Student: The target is UPF0102 protein DRI71_00315, from Bacteroidota.
Target sequence: MINRKRIGDRGEDNAVNFLLANGYEVLQRNFRFGRGEVDIIAQKSEILVFIEVKTRKNTNYGYPETFLSEPQQERIHLAAEEYVIQNKWQGNIRFDIISILWDADTSNFEHFEDAF
Starting nanobody, numbered sequentially along the chain: QVQLVESGGGLVQAGGSLRLSCAASGFTSSSYISHWYRQAPGKEREWVAAITSRGGRTHYADSVKGRFTISRDNAKNTVYLQMNSLKPEDTAVYYCNVLATVGGSSYDSYWGQGTQVTVSS

In silico complex, binder last:
């Protein structure tokens, strides 16, 4: 259960802990290139995953495509291009969203693989 | 189905030039990042060059910098490697690697079968 008074910085930390518990290796956080930024870069098996963390108050949003505008998606993709080249990554990549729902006494993680 | 077809390899004397092409088909969108790799007999595969689709940036291994130029033609869905001032140590099978999507949000890595480049002294 995530403490209600620690949204923001704790959201990303909790997403990292969730990923580690699910067999990911976290490679880098808050990677920036130009105007782009990627919250978490992780790897599981041979897939490199670029992850955006979103905190929301309720479940009134639909699926992950409604979480990010097209310009924001483009900025994340630009940062990902640079990371892949800098690290000479040869494998597959994926773009995910981790959504953290703060609902009264609980917090729930939803991991939307291949979200954008 | 996704296909990558490399062409342009062959036998050339040292100091000569070759232009490799990598034509991609079977994608529903343009490639995300394209690379050239090479592998000489008995050696590990070596990265040579990369070109991005979004940022328009190119990158080169130190061993080829200033001699090779990667470029792309998005209308033809083709990536090129212009190789100048070739040396015997450039002898290898050259592979095209393309990171691309076929309509989803995932980008998969695809490889061609390779094209032989042989540089004689």
């Amino acid at each position: 259960m995530i403490n209600r008074k620690r949204i923001g910085d704790r959201g990303e930390d909790n997403a990292v802990n969730f990923l580690l518990a699910n067999g990911y290796e976290v490679l880098q956080r808050n990677f920036r290139f130009g105007r782009g930024e990627v919250d978490i870069i992780a790897q599981k098996s041979e897939i490199l995953v670029f992850i955006e963390v979103k905190t929301r108050k309720n479940t009134n949003y639909g699926y992950p495509e409604t979480f990010l505008s097209e310009p924001q998606q483009e900025r994340i993709h630009l940062a990902a291009e640079e990371y892949v080249i800098q690290n000479k990554w040869q494998g597959n990549i994926r773009f995910d969203i981790i959504s953290i729902l703060w609902d009264a006494d609980t917090s729930n993680f939803e991991h939307f693989e291949d979200a954008f | 189905q996704v296909q990558l077809v490399e062409s342009g390899g062959g036998l050339v004397q040292a100091g000569g030039s070759l232009r490799l092409s990598c034509a991609a088909s079977g994608f529903t969108s343009s490639s995300y990042i394209s690379h050239w790799y090479r592998q000489a007999p008995g050696k590990e595969r070596e990265w040579v060059a990369a070109i991005t689709s979004r940022g328009g940036r190119t990158h080169y291994a130190d061993s080829v910098k200033g001699r090779f130029t990667i470029s792309r033609d998005n209308a033809k869905n083709t990536v090129y490697l212009q190789m100048n001032s070739l040396k015997p140590e450039d002898t290898a099978v050259y592979y095209c690697n393309v990171l691309a999507t076929v309509g989803g949000s995932s980008y998969d890595s695809y490889w061609g079968q390779g094209t032989q480049v042989t540089v004689s002294s």
All structures and binding outcomes discussed here are computed estimates of interface quality, and no experiment stands behind them. The first candidate carries L99F, in CDR3. How does it fare?

Tutor: It is less likely to bind, by the model, so the starting sequence remains the parent sequence. The contacts don't explain why: neither version is placed on the target with any confidence, so there is no trustworthy before and after at position 99.

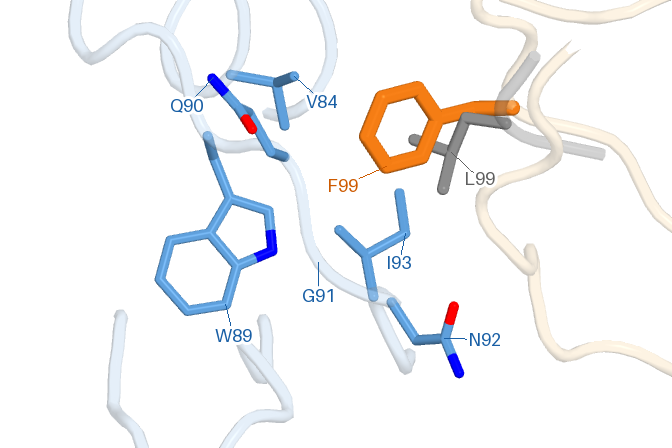
Close-up of L99F, with the old side chain gray, the new one orange and the target's V84, W89, Q90, G91, N92 and I93 blue. Each close-up shows one of several predicted models, with close polar atoms joined by dashes; a bond that most other predictions lack is treated as absent in the text.

Student: The next candidate makes two replacements, G55L in CDR2 and S105G in CDR3. What do they do?

Tutor: Together they make the design far more likely to bind, by the model, and both carry forward into the parent sequence. A confident interface now appears. L55 packs against the target's L78, a greasy side chain meeting another. G105 pairs backbone to backbone with the target's F95 and makes a further backbone hydrogen bond to D114. With both changed at once, neither can take the credit yet.

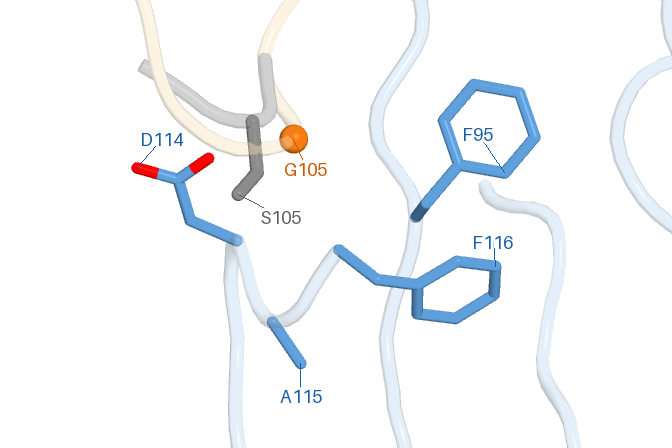
Close-up of S105G beside the target's F95, D114, A115 and F116.

Student: Now Y32H in CDR1, S53L in CDR2 and G104D in CDR3, all in one candidate?

Tutor: This one is far less likely to bind, by the model, and the parent sequence stays put. In the parent, Y32 hydrogen-bonds to the target's H77 and packs on H77, E81, I93 and F95. S53 hydrogen-bonds to E81, while G104 only grazes D114 and F116. None of this survives with confidence. One likely contributor is charge: D104 would put a negative group near the target's own acidic D114. The three effects can't be separated, though.

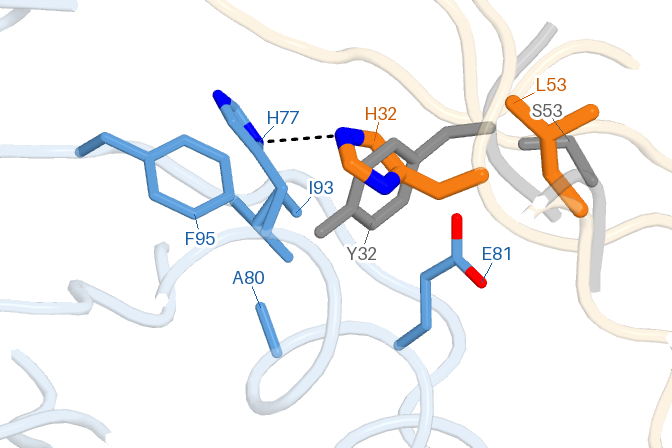
Close-up of Y32H and S53L beside the target's H77, A80, E81, I93 and F95.

Student: What about S53R and R54H in CDR2, along with Y107S in CDR3?

Tutor: That candidate is also far less likely to bind, by the model, and nothing is kept. R54 in the parent forms salt bridges with the target's E74 and E81 and packs on H77, L78 and E81. Y107 packs on H77, I93 and F95 and pairs backbone to backbone with I93. S53 has its hydrogen bond to E81. All of these contacts are lost. Histidine carries much less positive charge than arginine at neutral pH, which probably suits those glutamates poorly, but the blame is shared among three replacements.

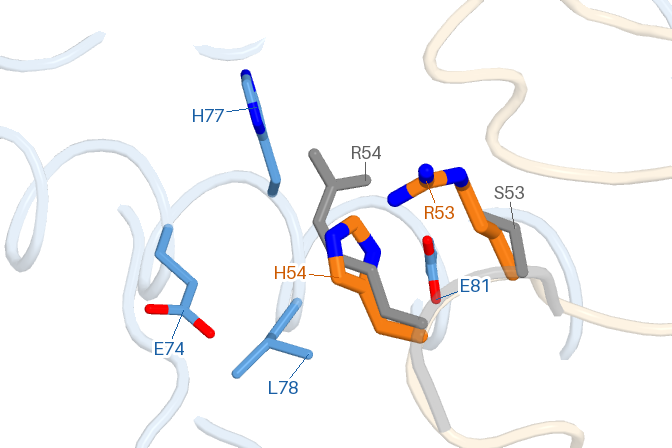
Close-up of R54H and S53R beside the target's E74, H77, L78 and E81.

Student: Position 53 comes up again, as S53G, with T101P and D108V in CDR3. Better or worse?

Tutor: More likely to bind, by the model, so all three replacements join the parent sequence. G53 has no side chain to offer, yet its backbone hydrogen-bonds to the target's E81. V108 still packs on N92 but gives up the hydrogen bond D108 made there. Position 101 has no steady contact either way. Elsewhere, L99 now packs on V84, G105 pairs with the backbone of D114 and Y107 hydrogen-bonds to H77, while Y32 loses contacts with H77 and E81. It is a trade, and the contacts don't say which replacement earns the gain.

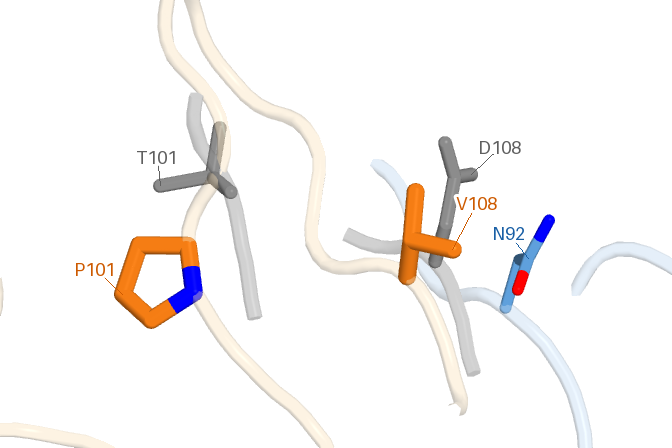
Close-up of D108V and T101P beside the target's N92.

Student: Suppose G105S and V108D put back the residues the starting nanobody had at those two positions?

Tutor: The result is far less likely to bind, by the model, and the parent sequence is unchanged. G105's backbone bonds to the target's F95 and D114 disappear, as does V108's packing on N92. Serine is larger than glycine, so the tight spot at 105 may not admit it. D108 was present in an earlier parent with a confident interface, which makes it a less obvious culprit, but this pair alone can't settle the matter.

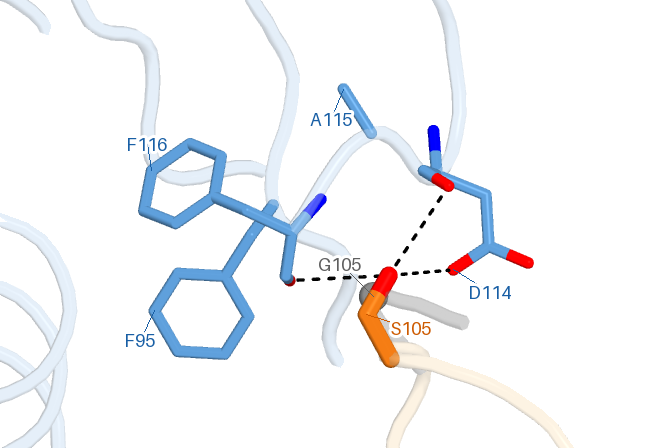
Close-up of G105S beside the target's F95, D114, A115 and F116.

Student: And T52S in CDR2 with Y107D in CDR3?

Tutor: Far less likely to bind, by the model; the parent sequence stands. T52 had been packing on the target's I85, and Y107 on H77, I93 and F95, with hydrogen bonds to H77 and to the backbone of I93. Confidence in all of that goes. Aspartate is small and charged, so it presumably makes a poor stand-in for an aromatic ring against I93 and F95. Whether T52S adds to the harm is unknown.

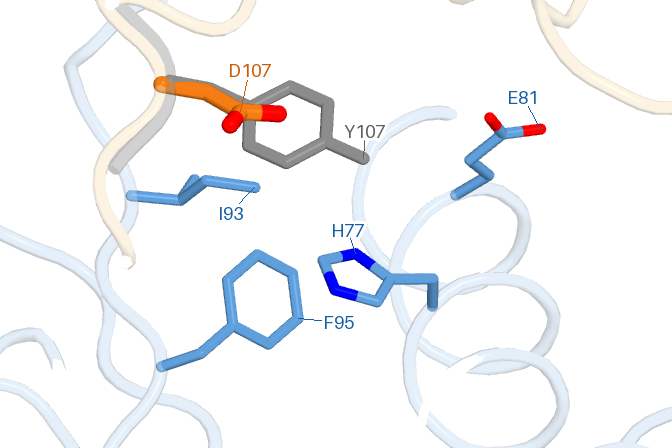
Close-up of Y107D beside the target's H77, E81, I93 and F95.

Student: G103I is a single replacement in CDR3. Does a residue that hardly meets the target matter?

Tutor: It seems to: this candidate is far less likely to bind, by the model, and is not adopted. Position 103 grazes the target's D114 before and after. The losses are at other positions: G105 no longer pairs with the backbones of F95 and D114, and R54 stops packing on L78. A bulky isoleucine in place of glycine may well disturb the loop around it.

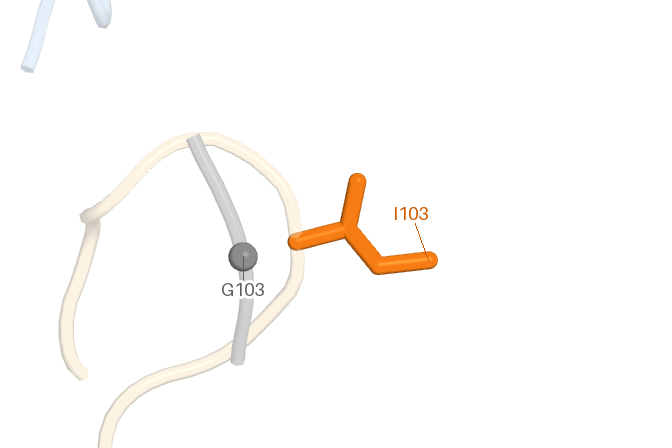
Close-up of G103I, where no target residue is close enough to be drawn.

Student: A100V, also in CDR3, adds only a little bulk. What happens?

Tutor: Hardly anything: the candidate is about as likely to bind, by the model, and the parent sequence keeps A100. Neither residue has a steady contact with the target. Around it, H35 and Y37 gain hydrogen bonds to the backbones of the target's W89 and K88, and T52 packs on E81. Against that, I33 loses I85, L99 loses V84, and G105 loses one of its bonds to D114. Gains and losses may roughly cancel.

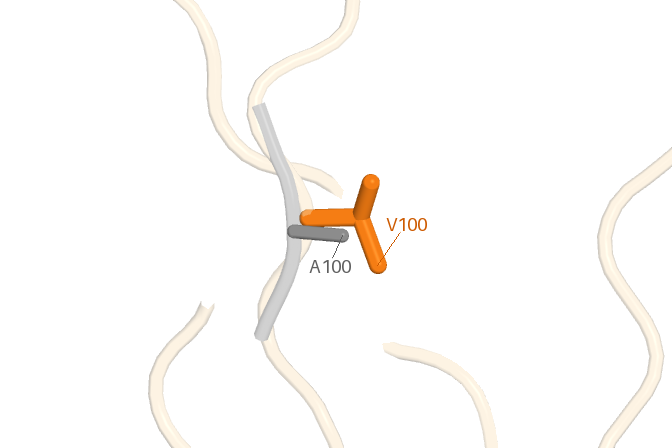
Close-up of A100V, where no target residue is close enough to be drawn.

Student: Next come G53R and R57H in CDR2, with L99S in CDR3.

Tutor: By the model, that combination is far less likely to bind, and the parent sequence holds. R57 had formed a salt bridge with the target's E82 and packed on F33. L99 had packed on V84 and I93, and G53's backbone had bonded to E81. None of these remains with confidence. Polar serine probably suits the greasy V84 and I93 less well than leucine, but three replacements again share the result.

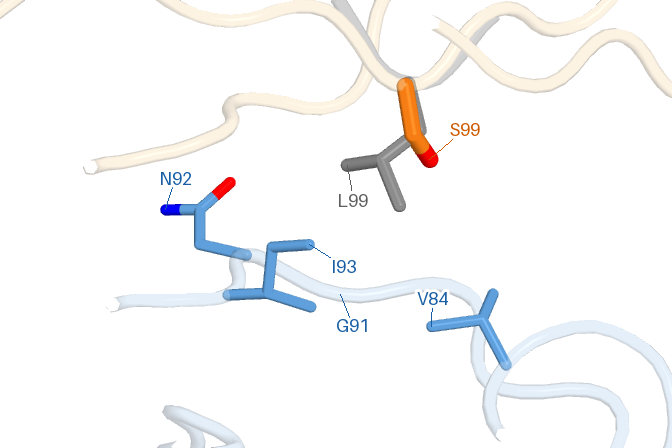
Close-up of L99S beside the target's V84, G91, N92 and I93.

Student: G105S returns, this time with V108L. Does the different partner help?

Tutor: No, the candidate is still far less likely to bind, by the model, and neither replacement is kept. This time S105 does make contacts: its side chain hydrogen-bonds to the target's D114 and to the backbones of D114 and F116, and it packs on F116. But the backbone bonds G105 made with F95 and D114 are gone, and L99 comes away from V84 and I93. L108 packs on N92 just as V108 did. The new side-chain bonds apparently don't make up for the lost backbone ones.

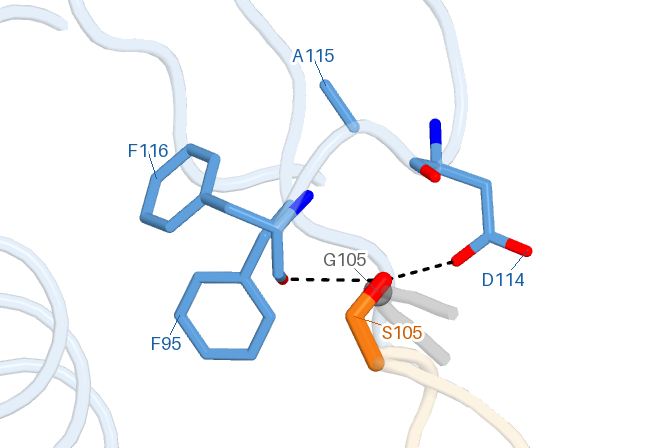
Close-up of G105S beside the target's F95, D114, A115 and F116.

Student: L99I swaps one greasy residue for another of the same size. Can that matter?

Tutor: It does here: the design is more likely to bind, by the model, and I99 enters the parent sequence. The side chain moves from the target's V84 and I93 to W89 and Q90. H35 and Y37 also gain hydrogen bonds to the backbones of W89 and K88, and T52 packs on E81, though I33 loses I85 and V108 loses its firm hold on N92. Isoleucine's branched shape may simply fit better, since the polarity is unchanged.

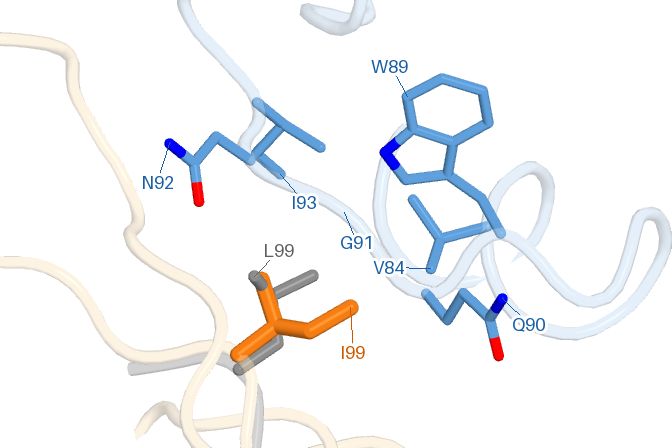
Close-up of L99I beside the target's V84, W89, Q90, G91, N92 and I93.

Student: What does I33P do in CDR1?

Tutor: It makes the design less likely to bind, by the model, so I33 stays. Isoleucine packs on the target's E81 and V84, whereas proline keeps only E81. I99 does pick up I93, which evidently isn't enough. Proline's smaller greasy surface probably serves V84 less well.

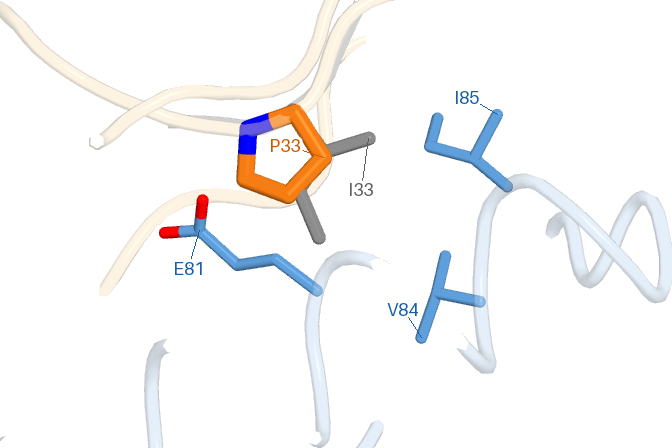
Close-up of I33P beside the target's E81, V84 and I85.

Student: Now G105S entirely alone, on the current parent sequence?

Tutor: Far less likely to bind, by the model, and this time the effect belongs to that one replacement. S105 hydrogen-bonds to the target's D114 and its backbone, and packs on F116, but G105's backbone bonds to F95 and D114 are missing. H59 also loses its hydrogen bond to E82, while H35 gains packing on K88 and I99 on I93. The cost of any side chain at 105 seems to outweigh those gains. G105 remains.

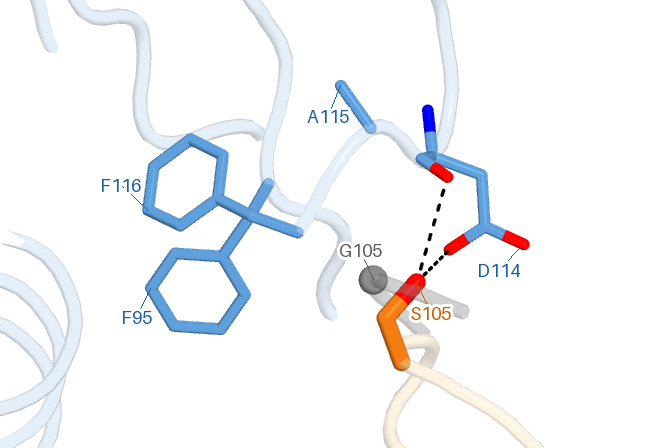
Close-up of G105S beside the target's F95, D114, A115 and F116.

Student: Then R54L in CDR2, with I99V and G103E in CDR3?

Tutor: This candidate is far less likely to bind, by the model, and the parent sequence is retained. R54's salt bridges with the target's E74 and E81 vanish, along with I99's packing on W89 and Q90. Leucine is greasy but uncharged, so it can't answer those glutamates, a plausible part of the loss. E103 would also bring negative charge near D114. How much each replacement contributes is unclear.

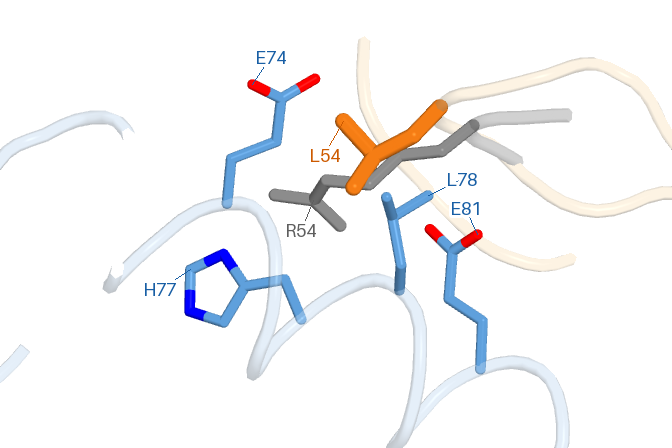
Close-up of R54L beside the target's E74, H77, L78 and E81.

Student: V108L by itself?

Tutor: The design is about as likely to bind, by the model, and V108 is kept. Leucine packs on the target's N92, which valine only grazes in this parent, and H35 adds packing on K88. The extra contact brings no clear benefit, perhaps because both residues are similarly greasy.

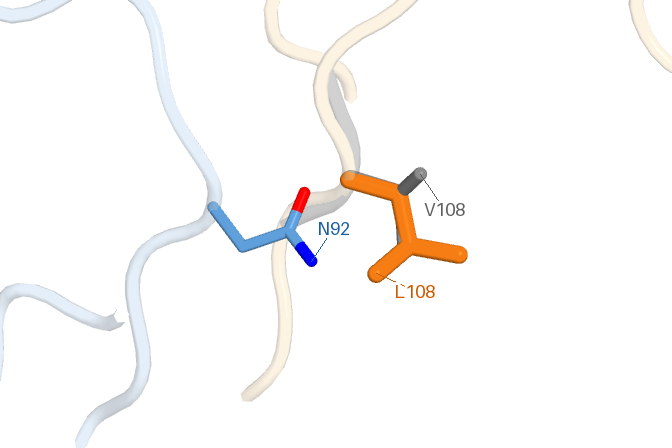
Close-up of V108L beside the target's N92.

Student: What about G53I in CDR2 with Y107K in CDR3?

Tutor: Far less likely to bind, by the model; neither is adopted. G53's backbone bond to the target's E81 is lost, and so are Y107's contacts with H77, I93 and F95. Lysine is long but has no aromatic ring, and its charge probably sits badly against I93 and F95. The share due to I53 can't be told apart.

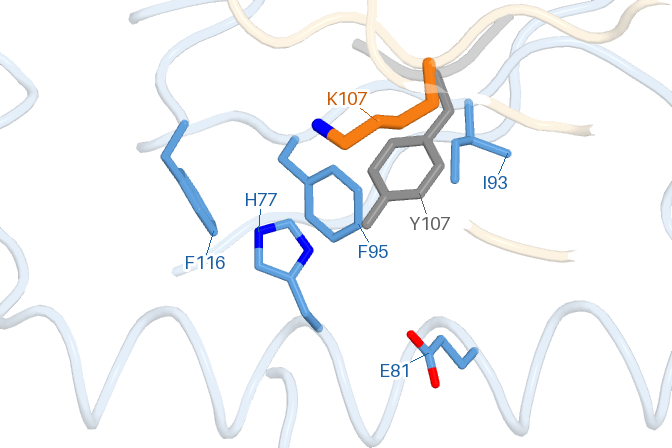
Close-up of Y107K beside the target's H77, E81, I93, F95 and F116.

Student: If serine is too much at 105, is alanine, with G105A, small enough?

Tutor: Apparently not: it is far less likely to bind, by the model, and G105 stays. A105 packs on the target's D114 and F116 but loses the backbone bonds to F95 and D114. Even one added methyl group seems to be too much here.

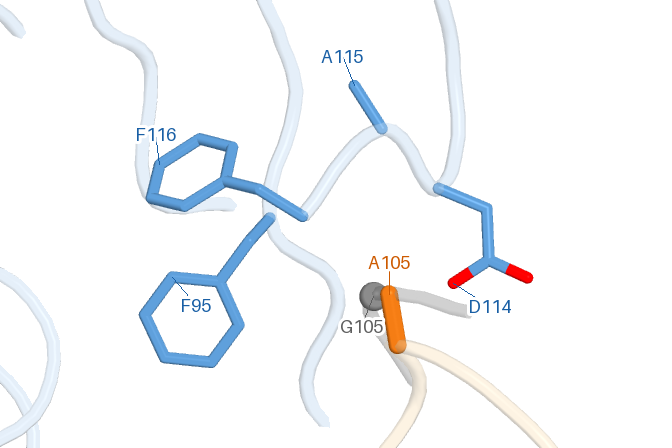
Close-up of G105A beside the target's F95, D114, A115 and F116.

Student: And L55V in CDR2 with N97S in CDR3?

Tutor: About as likely to bind, by the model, so the parent sequence is unaltered. V55 only grazes the target's L78, as expected of a shorter side chain, while S97 hydrogen-bonds to Q90 and packs on it, where N97 barely reached. H35 and Y37 also reshuffle their contacts with I85, K88 and Q90. The two replacements may offset each other, but that is a guess.

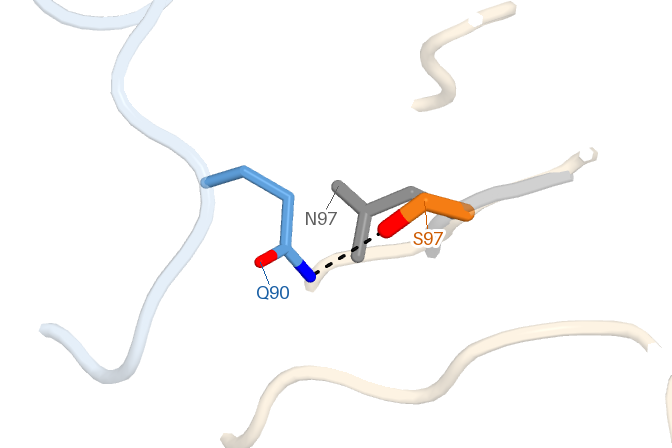
Close-up of N97S beside the target's Q90.

Student: Which sequence is the overall best, then?

Tutor: The parent sequence that stands after L99I. It carries S53G, G55L, L99I, T101P, S105G and D108V, and is far more likely to bind than the starting nanobody, by the model.
Best design: QVQLVESGGGLVQAGGSLRLSCAASGFTSSSYISHWYRQAPGKEREWVAAITGRLGRTHYADSVKGRFTISRDNAKNTVYLQMNSLKPEDTAVYYCNVIAPVGGGSYVSYWGQGTQVTVSS

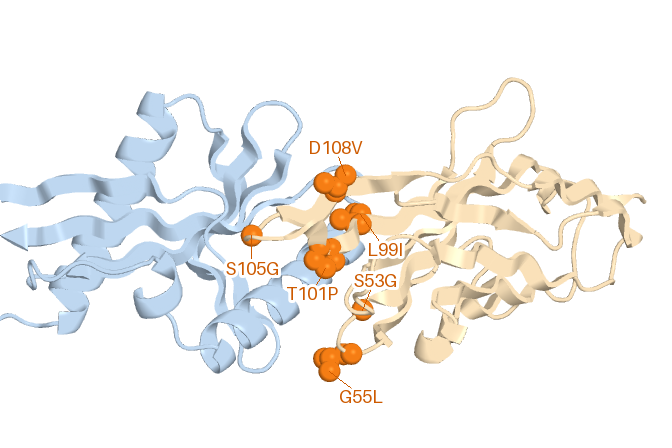
The whole complex, with the target pale blue, the binder pale orange and the side chains that differ from the start as orange spheres.

Student: So what does this target want from a binder?

Tutor: The predictions favor four things. First, positive charge for the acidic helices: R54 faces the target's E74 and E81, and R57 faces E82. Every candidate that replaces either arginine does far worse, though always alongside other replacements.

Second, glycine at 105, the best-supported lesson. Its backbone bonds to F95 and D114, and serine or alanine alone costs a great deal. Keep 103 as glycine too, since isoleucine alone is harmful there. Glycine looks best at 53, where arginine, leucine and isoleucine appear only in failing combinations.

Third, an aromatic residue at 107, where tyrosine meets H77, I93 and F95. Serine, aspartate and lysine all accompany large losses, again in company.

Fourth, greasy side chains of the right shape: isoleucine at 99 over leucine, and isoleucine rather than proline at 33. Leucine at 55 reaches L78, though valine may do. Position 108 accepts valine or leucine equally.

What to avoid is bulk at those glycines, loss of the arginines' charge and, more tentatively, new acidic residues near D114.